Side-chain changes in a nanobody against a tetratricopeptide repeat protein

The target is a tetratricopeptide repeat protein from Thermoleophilia, or possibly one domain of it. The site is a helical surface that mixes hydrophobic side chains with charged and polar ones. All structures and binding outcomes here are computed predictions, not measurements.

Target sequence: MDRLDAFARMVADSPGVARARFAYGVELQRSGRLGDAAEQFRAYLALQEDEGNAWQRLGECLAGAGRPDEAADAYLAGIEQAVKHGHHGMADEIQALMDEL

Starting nanobody: QVQLVESGGGVVQPGRSLRLSCAASGSTSNIVTMGWYRQAPGKQRELVASIFIRPGITNYADSVKGRFTISRDNSKNTMYLQMNSLKPEDTAVYYCYAKGLLRDSSRRLYVEDYWGQGTQVTVSS

The predicted pose of the binder on its target:
Amino acid sequence: MDRLDAFARMVADSPGVARARFAYGVELQRSGRLGDAAEQFRAYLALQEDEGNAWQRLGECLAGAGRPDEAADAYLAGIEQAVKHGHHGMADEIQALMDEL
Amino acid sequence: QVQLVESGGGVVQPGRSLRLSCAASGSTSNIVTMGWYRQAPGKQRELVASIFIRPGITNYADSVKGRFTISRDNSKNTMYLQMNSLKPEDTAVYYCYAKGLLRDSSRRLYVEDYWGQGTQVTVSS
């Protein structure tokens, strides 16, 4: 069974489970399906507060899909969450990604 | 400096609706998050709803999901909370809040919190 198909079925069966959304998004990202990955990370972020990691991934997917203005918006949210939770290294990393846009 | 001004509170019967507004003024370009907290008498202040301004992603407390909707007018620095199907348990002072990203003199990023004065919502028969 293809990993991507397995994750897609998991999300279809349980669309409100944040962990499944995140895992599917990561697999879509690894597969280069960046627009689809962004959709899953947005859905994840609507279900659960994130300390910066999912915001960073959302921004990376949007930037890679040729949507830099939306990527910047996601990166700013990620920086705020990372700083709020004391993850200053992550905040600096996200800032660097935003600067490359 | 960011100033937040709430409006739209009042006294209503159970099952009715209210719409709260929060106007932001001052140095608003650094605001990344806005939202609403509430505090009932004798209880701790609790998150009601929040919105990440640019991506438009929202979060809600379980107690208000499906009844309350947070939104923002992109052409204005104004945020709204539409409160439908109000219950006596929703009685509280509602506070608008915002979070800004700033740099200190060492150019390090920090989060600054801004709060409104609060507006009373009373749900009573």

Numbering runs sequentially along each chain and follows no antibody scheme. In the binder's CDR2 loop, F52, R54, P55, I57 and N59 cover the area around target R42, L45, W55 and D73. V32 in CDR1 meets target L76 and E80, while CDR3 reaches I79, E80, V83 and Q95. Each step alters the best design so far, called the parent, and only an improvement is carried forward.

The first step is K99T in CDR3, where the lysine grazes target E80. If K99T is tested, it should come out far behind the parent. The variant has no reliable predicted placement on the target. Losing a positive charge near the glutamate may matter, though so light a contact hardly explains the size of the drop.

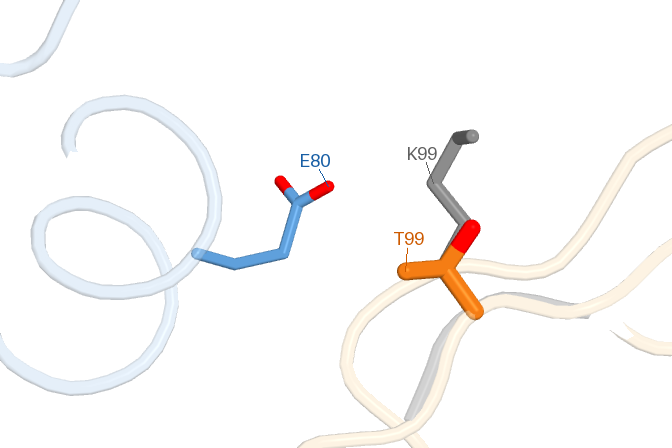
K99T near target E80, with the variant laid onto the parent's pose, the old side chain gray, the new one orange and the target blue. In every panel, a dashed line is a polar contact in that particular model; the discussion ignores those that don't recur across predictions.

F52M replaces a CDR2 ring that rests against target W55, A77 and Q81. The variant is predicted to be a worse binder than the parent. The nanobody shifts and the methionine meets target A72. Binder K99 and R103 gain salt bridges to E80 and D92, but CDR2 loses contacts with R42 and L45. A flexible chain probably cannot seat the loop as the flat ring does.

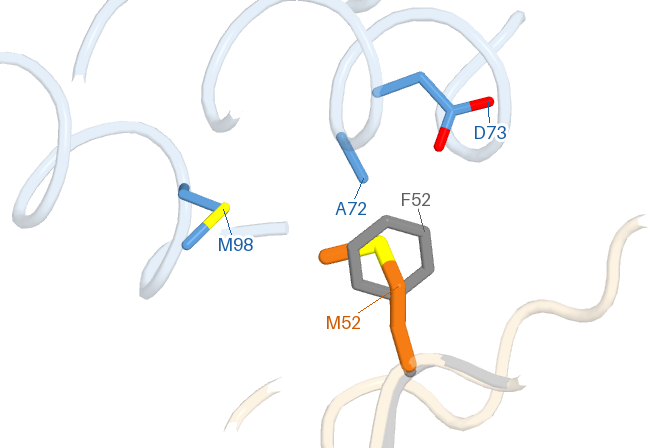
F52M with target A72, D73 and M98, the parent laid onto the new pose.

The next step pairs T58V in CDR2 with Y110K in CDR3, where the old residues brush target A46 and V83, respectively. Together they likely make a far looser binder than the parent. No dependable complex emerges, and neither change can be blamed individually.

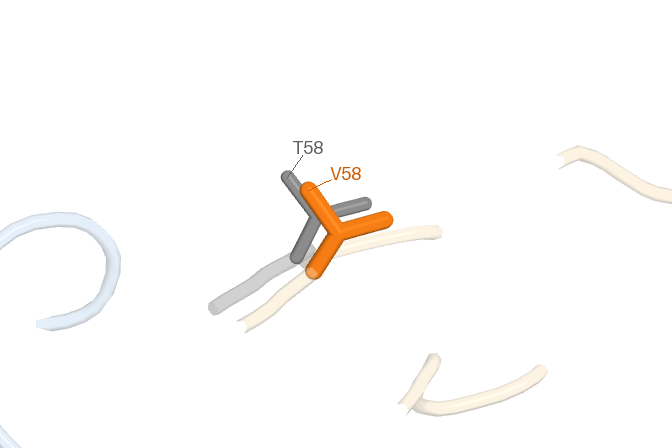
T58V, with no target residue close enough to be drawn.

L101F and L109Q come together in CDR3. L101 lies against target I79 and E80, while L109 skims I79, V83, H88 and Q95. As long as both changes are included, the binder is expected to underperform the parent badly. Its placement becomes uncertain. Added bulk at 101, added polarity at 109, or both could spoil the fit around target I79.

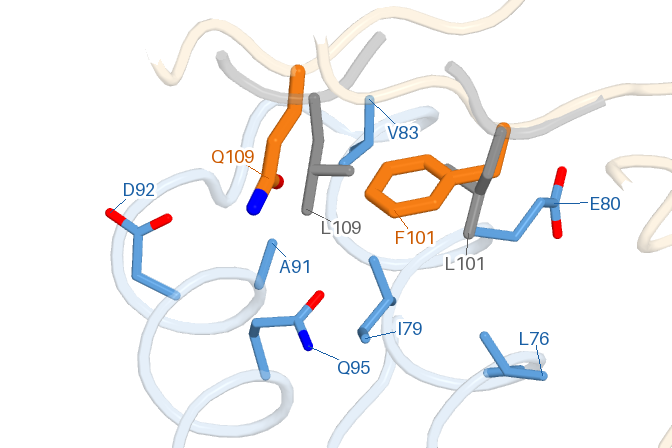
L101F and L109Q near target I79, E80, V83 and Q95, the variant laid onto the parent's pose.

R54K alters a CDR2 arginine that leans on target D73. Our model suggests that it hinders recognition of the target. The lysine finds no lasting partner, and although binder L109 settles against Q95, CDR2 loses its hydrogen bonds to R42 and the L45 backbone. Since the charge is unchanged, arginine's reach and flat end seem to be what count.

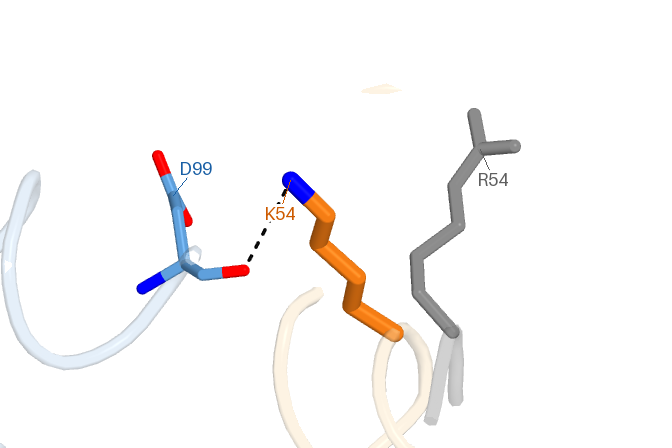
R54K with target D99, the parent laid onto the new pose.

V111I adds a carbon to a CDR3 valine that sits against target V83. If tested, it should come out far behind the parent. The model cannot place this variant with confidence. Space may be tight here, but the contacts do not establish that.

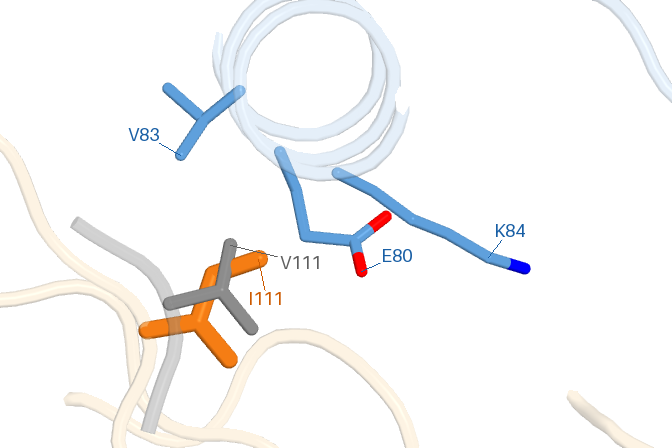
V111I beside target E80, V83 and K84.

N59S shortens a CDR2 side chain that hydrogen bonds to the backbone of target L45. The variant is predicted to be a much worse binder than the parent. It has no trustworthy bound arrangement. Serine can also form hydrogen bonds, but it is probably too short to reach this backbone partner.

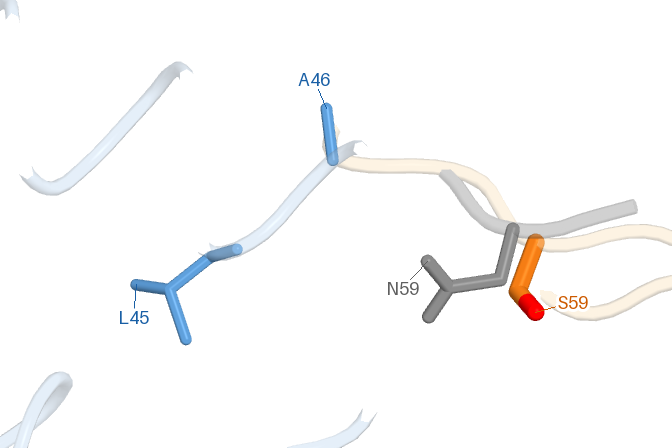
N59S beside target L45 and A46.

I57V trims a CDR2 residue nestled among target R42, L45, A46 and W55. It likely makes the binder looser than the parent. The nanobody moves, leaving the valine against target D69, while binder F52 trades W55 and A77 for A72, D73 and L76. Isoleucine's extra carbon apparently helps hold the whole loop in register.

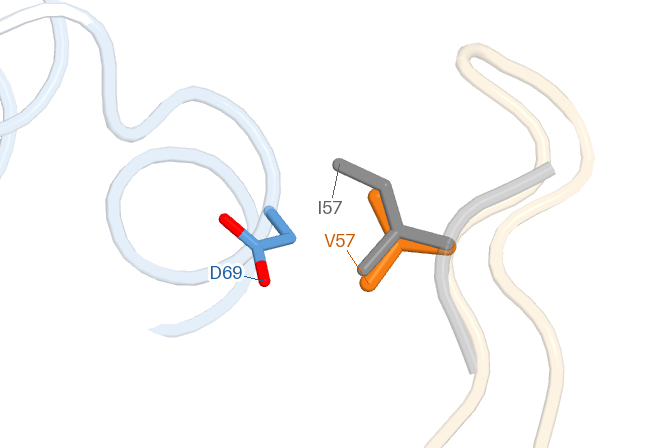
I57V with target D69, the parent laid onto the new pose.

R107G and L109W both fall in CDR3. R107 has no steady partner on the target, and L109 only skims I79, V83, H88 and Q95. With the pair included, the binder is expected to outbind the parent by a wide margin, so this variant becomes the parent. G107 also lacks a steady contact, but W109 presses against target I79 and hydrogen bonds to Q95. Tryptophan's broad ring and NH group plausibly suit this mixed patch, though this step alone cannot divide the credit.

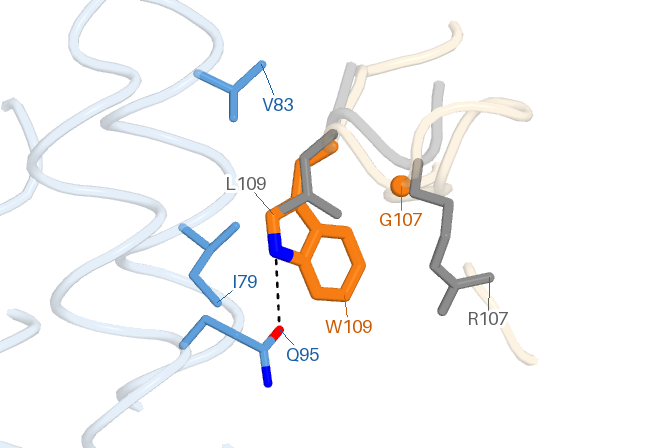
L109W and R107G, with target I79, V83 and Q95.

L101V shortens the CDR3 leucine lying against target I79 and E80. Our model suggests that it greatly hinders recognition. Valine keeps those neighbors, yet over in CDR2, I57 leaves target R42 and N59 loses its hydrogen bonds to the L45 and A46 backbone. A shorter side chain may tilt the binder enough to loosen another part of the interface.

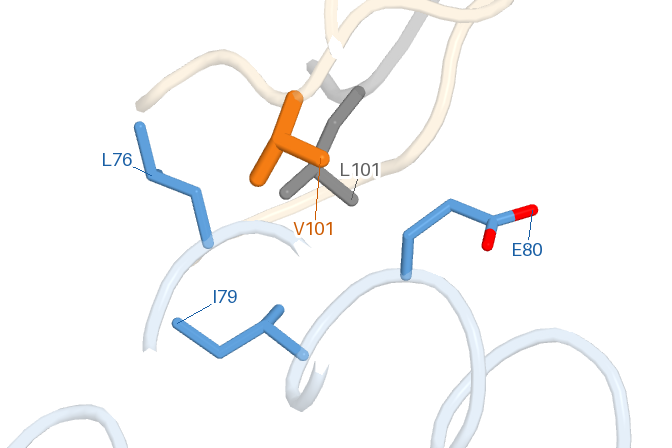
L101V beside target L76, I79 and E80.

W109L removes the ring that meets target I79 and hydrogen bonds to Q95, leaving G107 in place. If tested, it should come out behind the parent. Leucine touches both target residues but cannot make the hydrogen bond. This isolates a benefit from tryptophan, probably through that bond and its larger surface, without ruling out some help from G107.

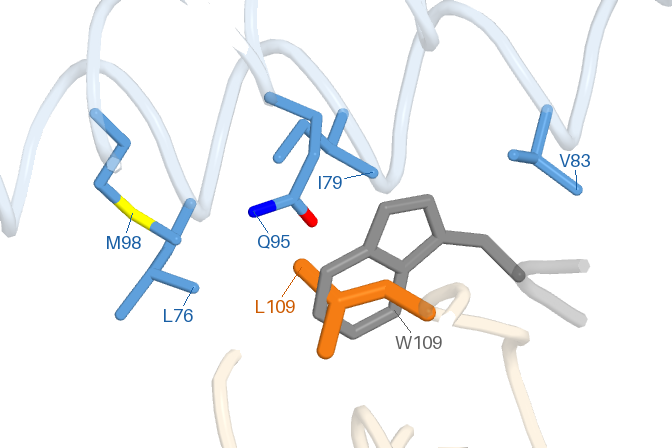
W109L among target L76, I79, V83, Q95 and M98.

P55I replaces a CDR2 proline that contacts target W55 and D73 and hydrogen bonds through its backbone to R42. The variant is predicted to be a better binder than the parent and takes its place. Isoleucine preserves those interactions and adds packing against target R42 and A74, while binder R54 gains L76. The larger hydrophobic side chain seems to fill space that proline leaves open.

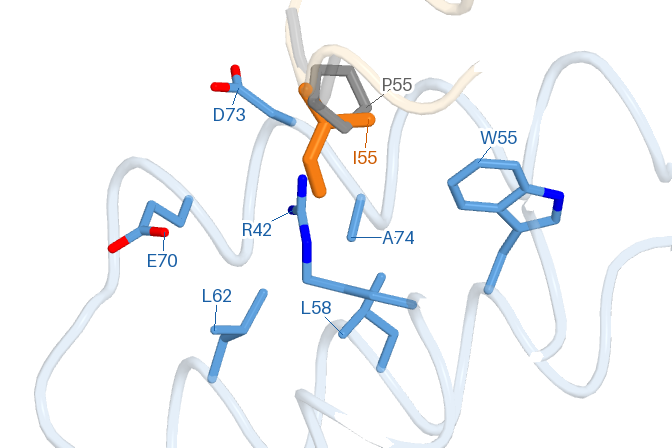
P55I among target R42, W55, L58, L62, E70, D73 and A74.

L101F now comes alone, enlarging the leucine next to target I79 and E80. It likely makes the binder far looser than the parent. The ring contacts L76 and E80 but leaves I79. Binder K99 gains a salt bridge to E80, among other new contacts, while V32, F52 and R54 lose target E80, Q81 and L76, respectively. Taken with L101V, this suggests a space fitted to leucine's size and shape.

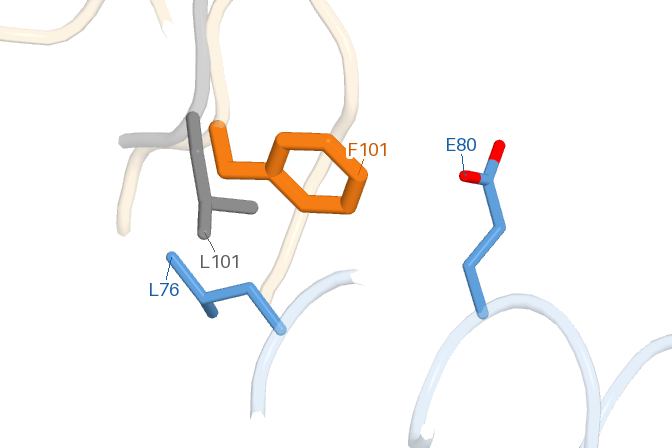
L101F with target L76 and E80, the parent laid onto the new pose.

K99V changes the CDR3 lysine that grazes target E80. As long as it is included, the binder is expected to outbind the parent, and the change is carried forward. Valine fits against E80, and T33 in CDR1 gains a hydrogen bond to the same glutamate. The positive charge thus appears dispensable. The similarly shaped threonine fares poorly, albeit in an earlier parent, so a nonpolar surface may be the advantage.

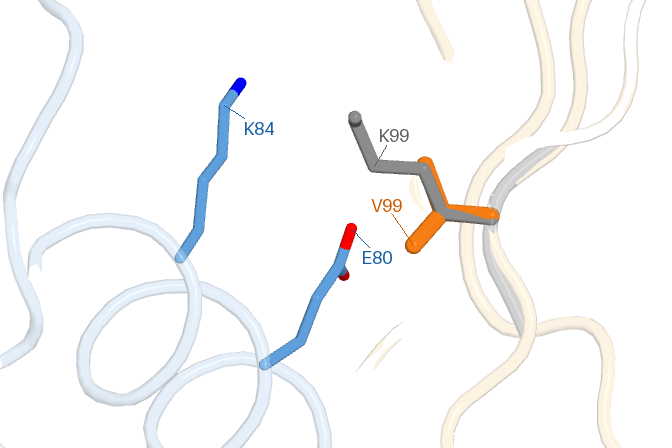
K99V beside target E80 and K84.

R108T replaces a CDR3 arginine in glancing contact with target H88. Our model suggests that it has little effect on recognition, and the parent stays. Threonine makes no steady contact, which fits a peripheral position that contributes little either way.

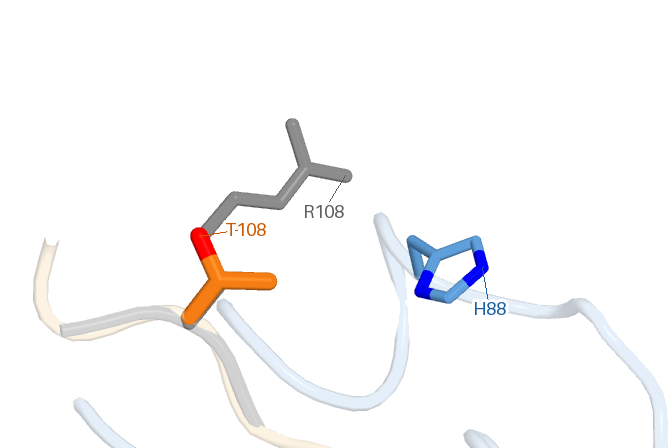
R108T near target H88.

T33D alters the CDR1 threonine that hydrogen bonds to target E80. If tested, it should come out far behind the parent. No convincing complex is predicted. The likely reason is that aspartate removes a hydrogen bond donor and sets one negative charge beside another.

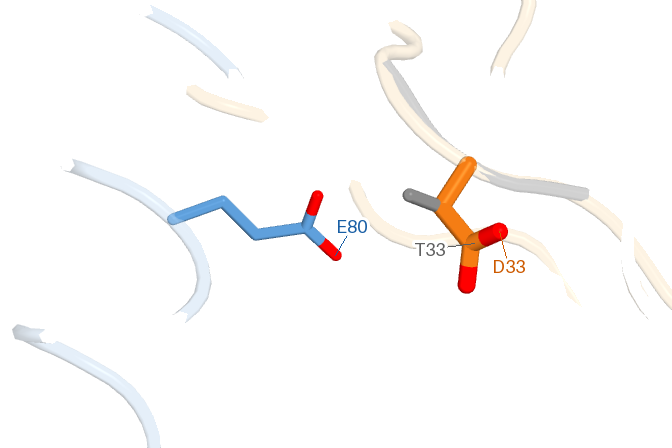
T33D near target E80, the variant laid onto the parent's pose.

V99L lengthens the CDR3 valine resting on target E80. The variant is predicted to be a worse binder than the parent. Leucine gives up that packing and only brushes target L76. Being nonpolar is apparently not enough at 99, where valine's compact shape also seems to matter.

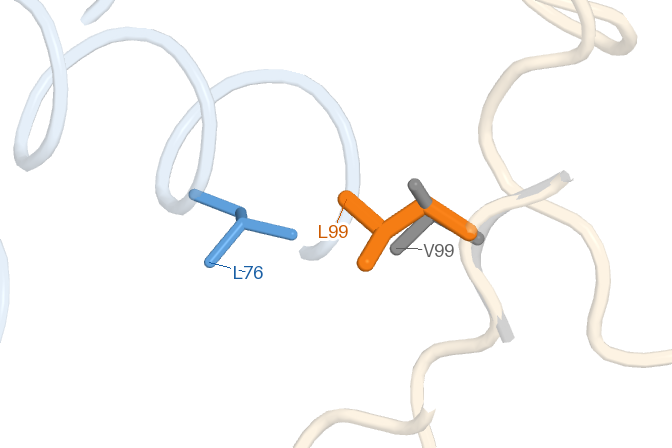
V99L with target L76, the parent laid onto the new pose.

The best design carries P55I, K99V, R107G and L109W. It is predicted to bind far better than the starting nanobody, and its interface is modelled with confidence.

Final sequence: QVQLVESGGGVVQPGRSLRLSCAASGSTSNIVTMGWYRQAPGKQRELVASIFIRIGITNYADSVKGRFTISRDNSKNTMYLQMNSLKPEDTAVYYCYAVGLLRDSSGRWYVEDYWGQGTQVTVSS

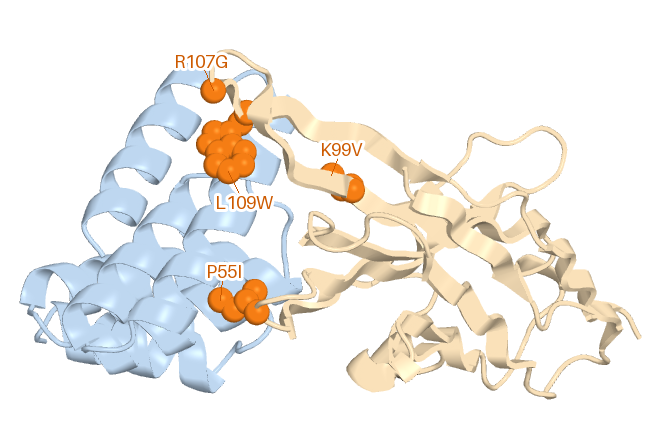
The whole final complex, with the target pale blue, the binder pale orange and the side chains that differ from the start as orange spheres.

The predictions favor a binder whose CDR2 covers target W55 and its neighbors with well-fitted hydrophobic side chains: an aromatic ring at 52 and isoleucines at 55 and 57. Beside them, they favor arginine at 54 against target D73 and L76, and asparagine at 59 to reach the backbone of L45 and A46.

Around target I79, E80 and V83, the preferred binder residues are a compact, nonpolar valine at 99, leucine at 101 and valine at 111, with V32 touching E80 and a hydrogen bond donor at 33 facing it. Tryptophan at 109 serves both target I79 and Q95. Binder position 108 tolerates threonine, and the separate value of G107 is unknown.

The predictions argue against an acidic residue at 33, shorter side chains at 57 or 59, and either a smaller or a bulkier one at 101. New salt bridges do not rescue the variants that lose packing elsewhere, and even swaps as mild as R54K or V111I are expected to weaken binding.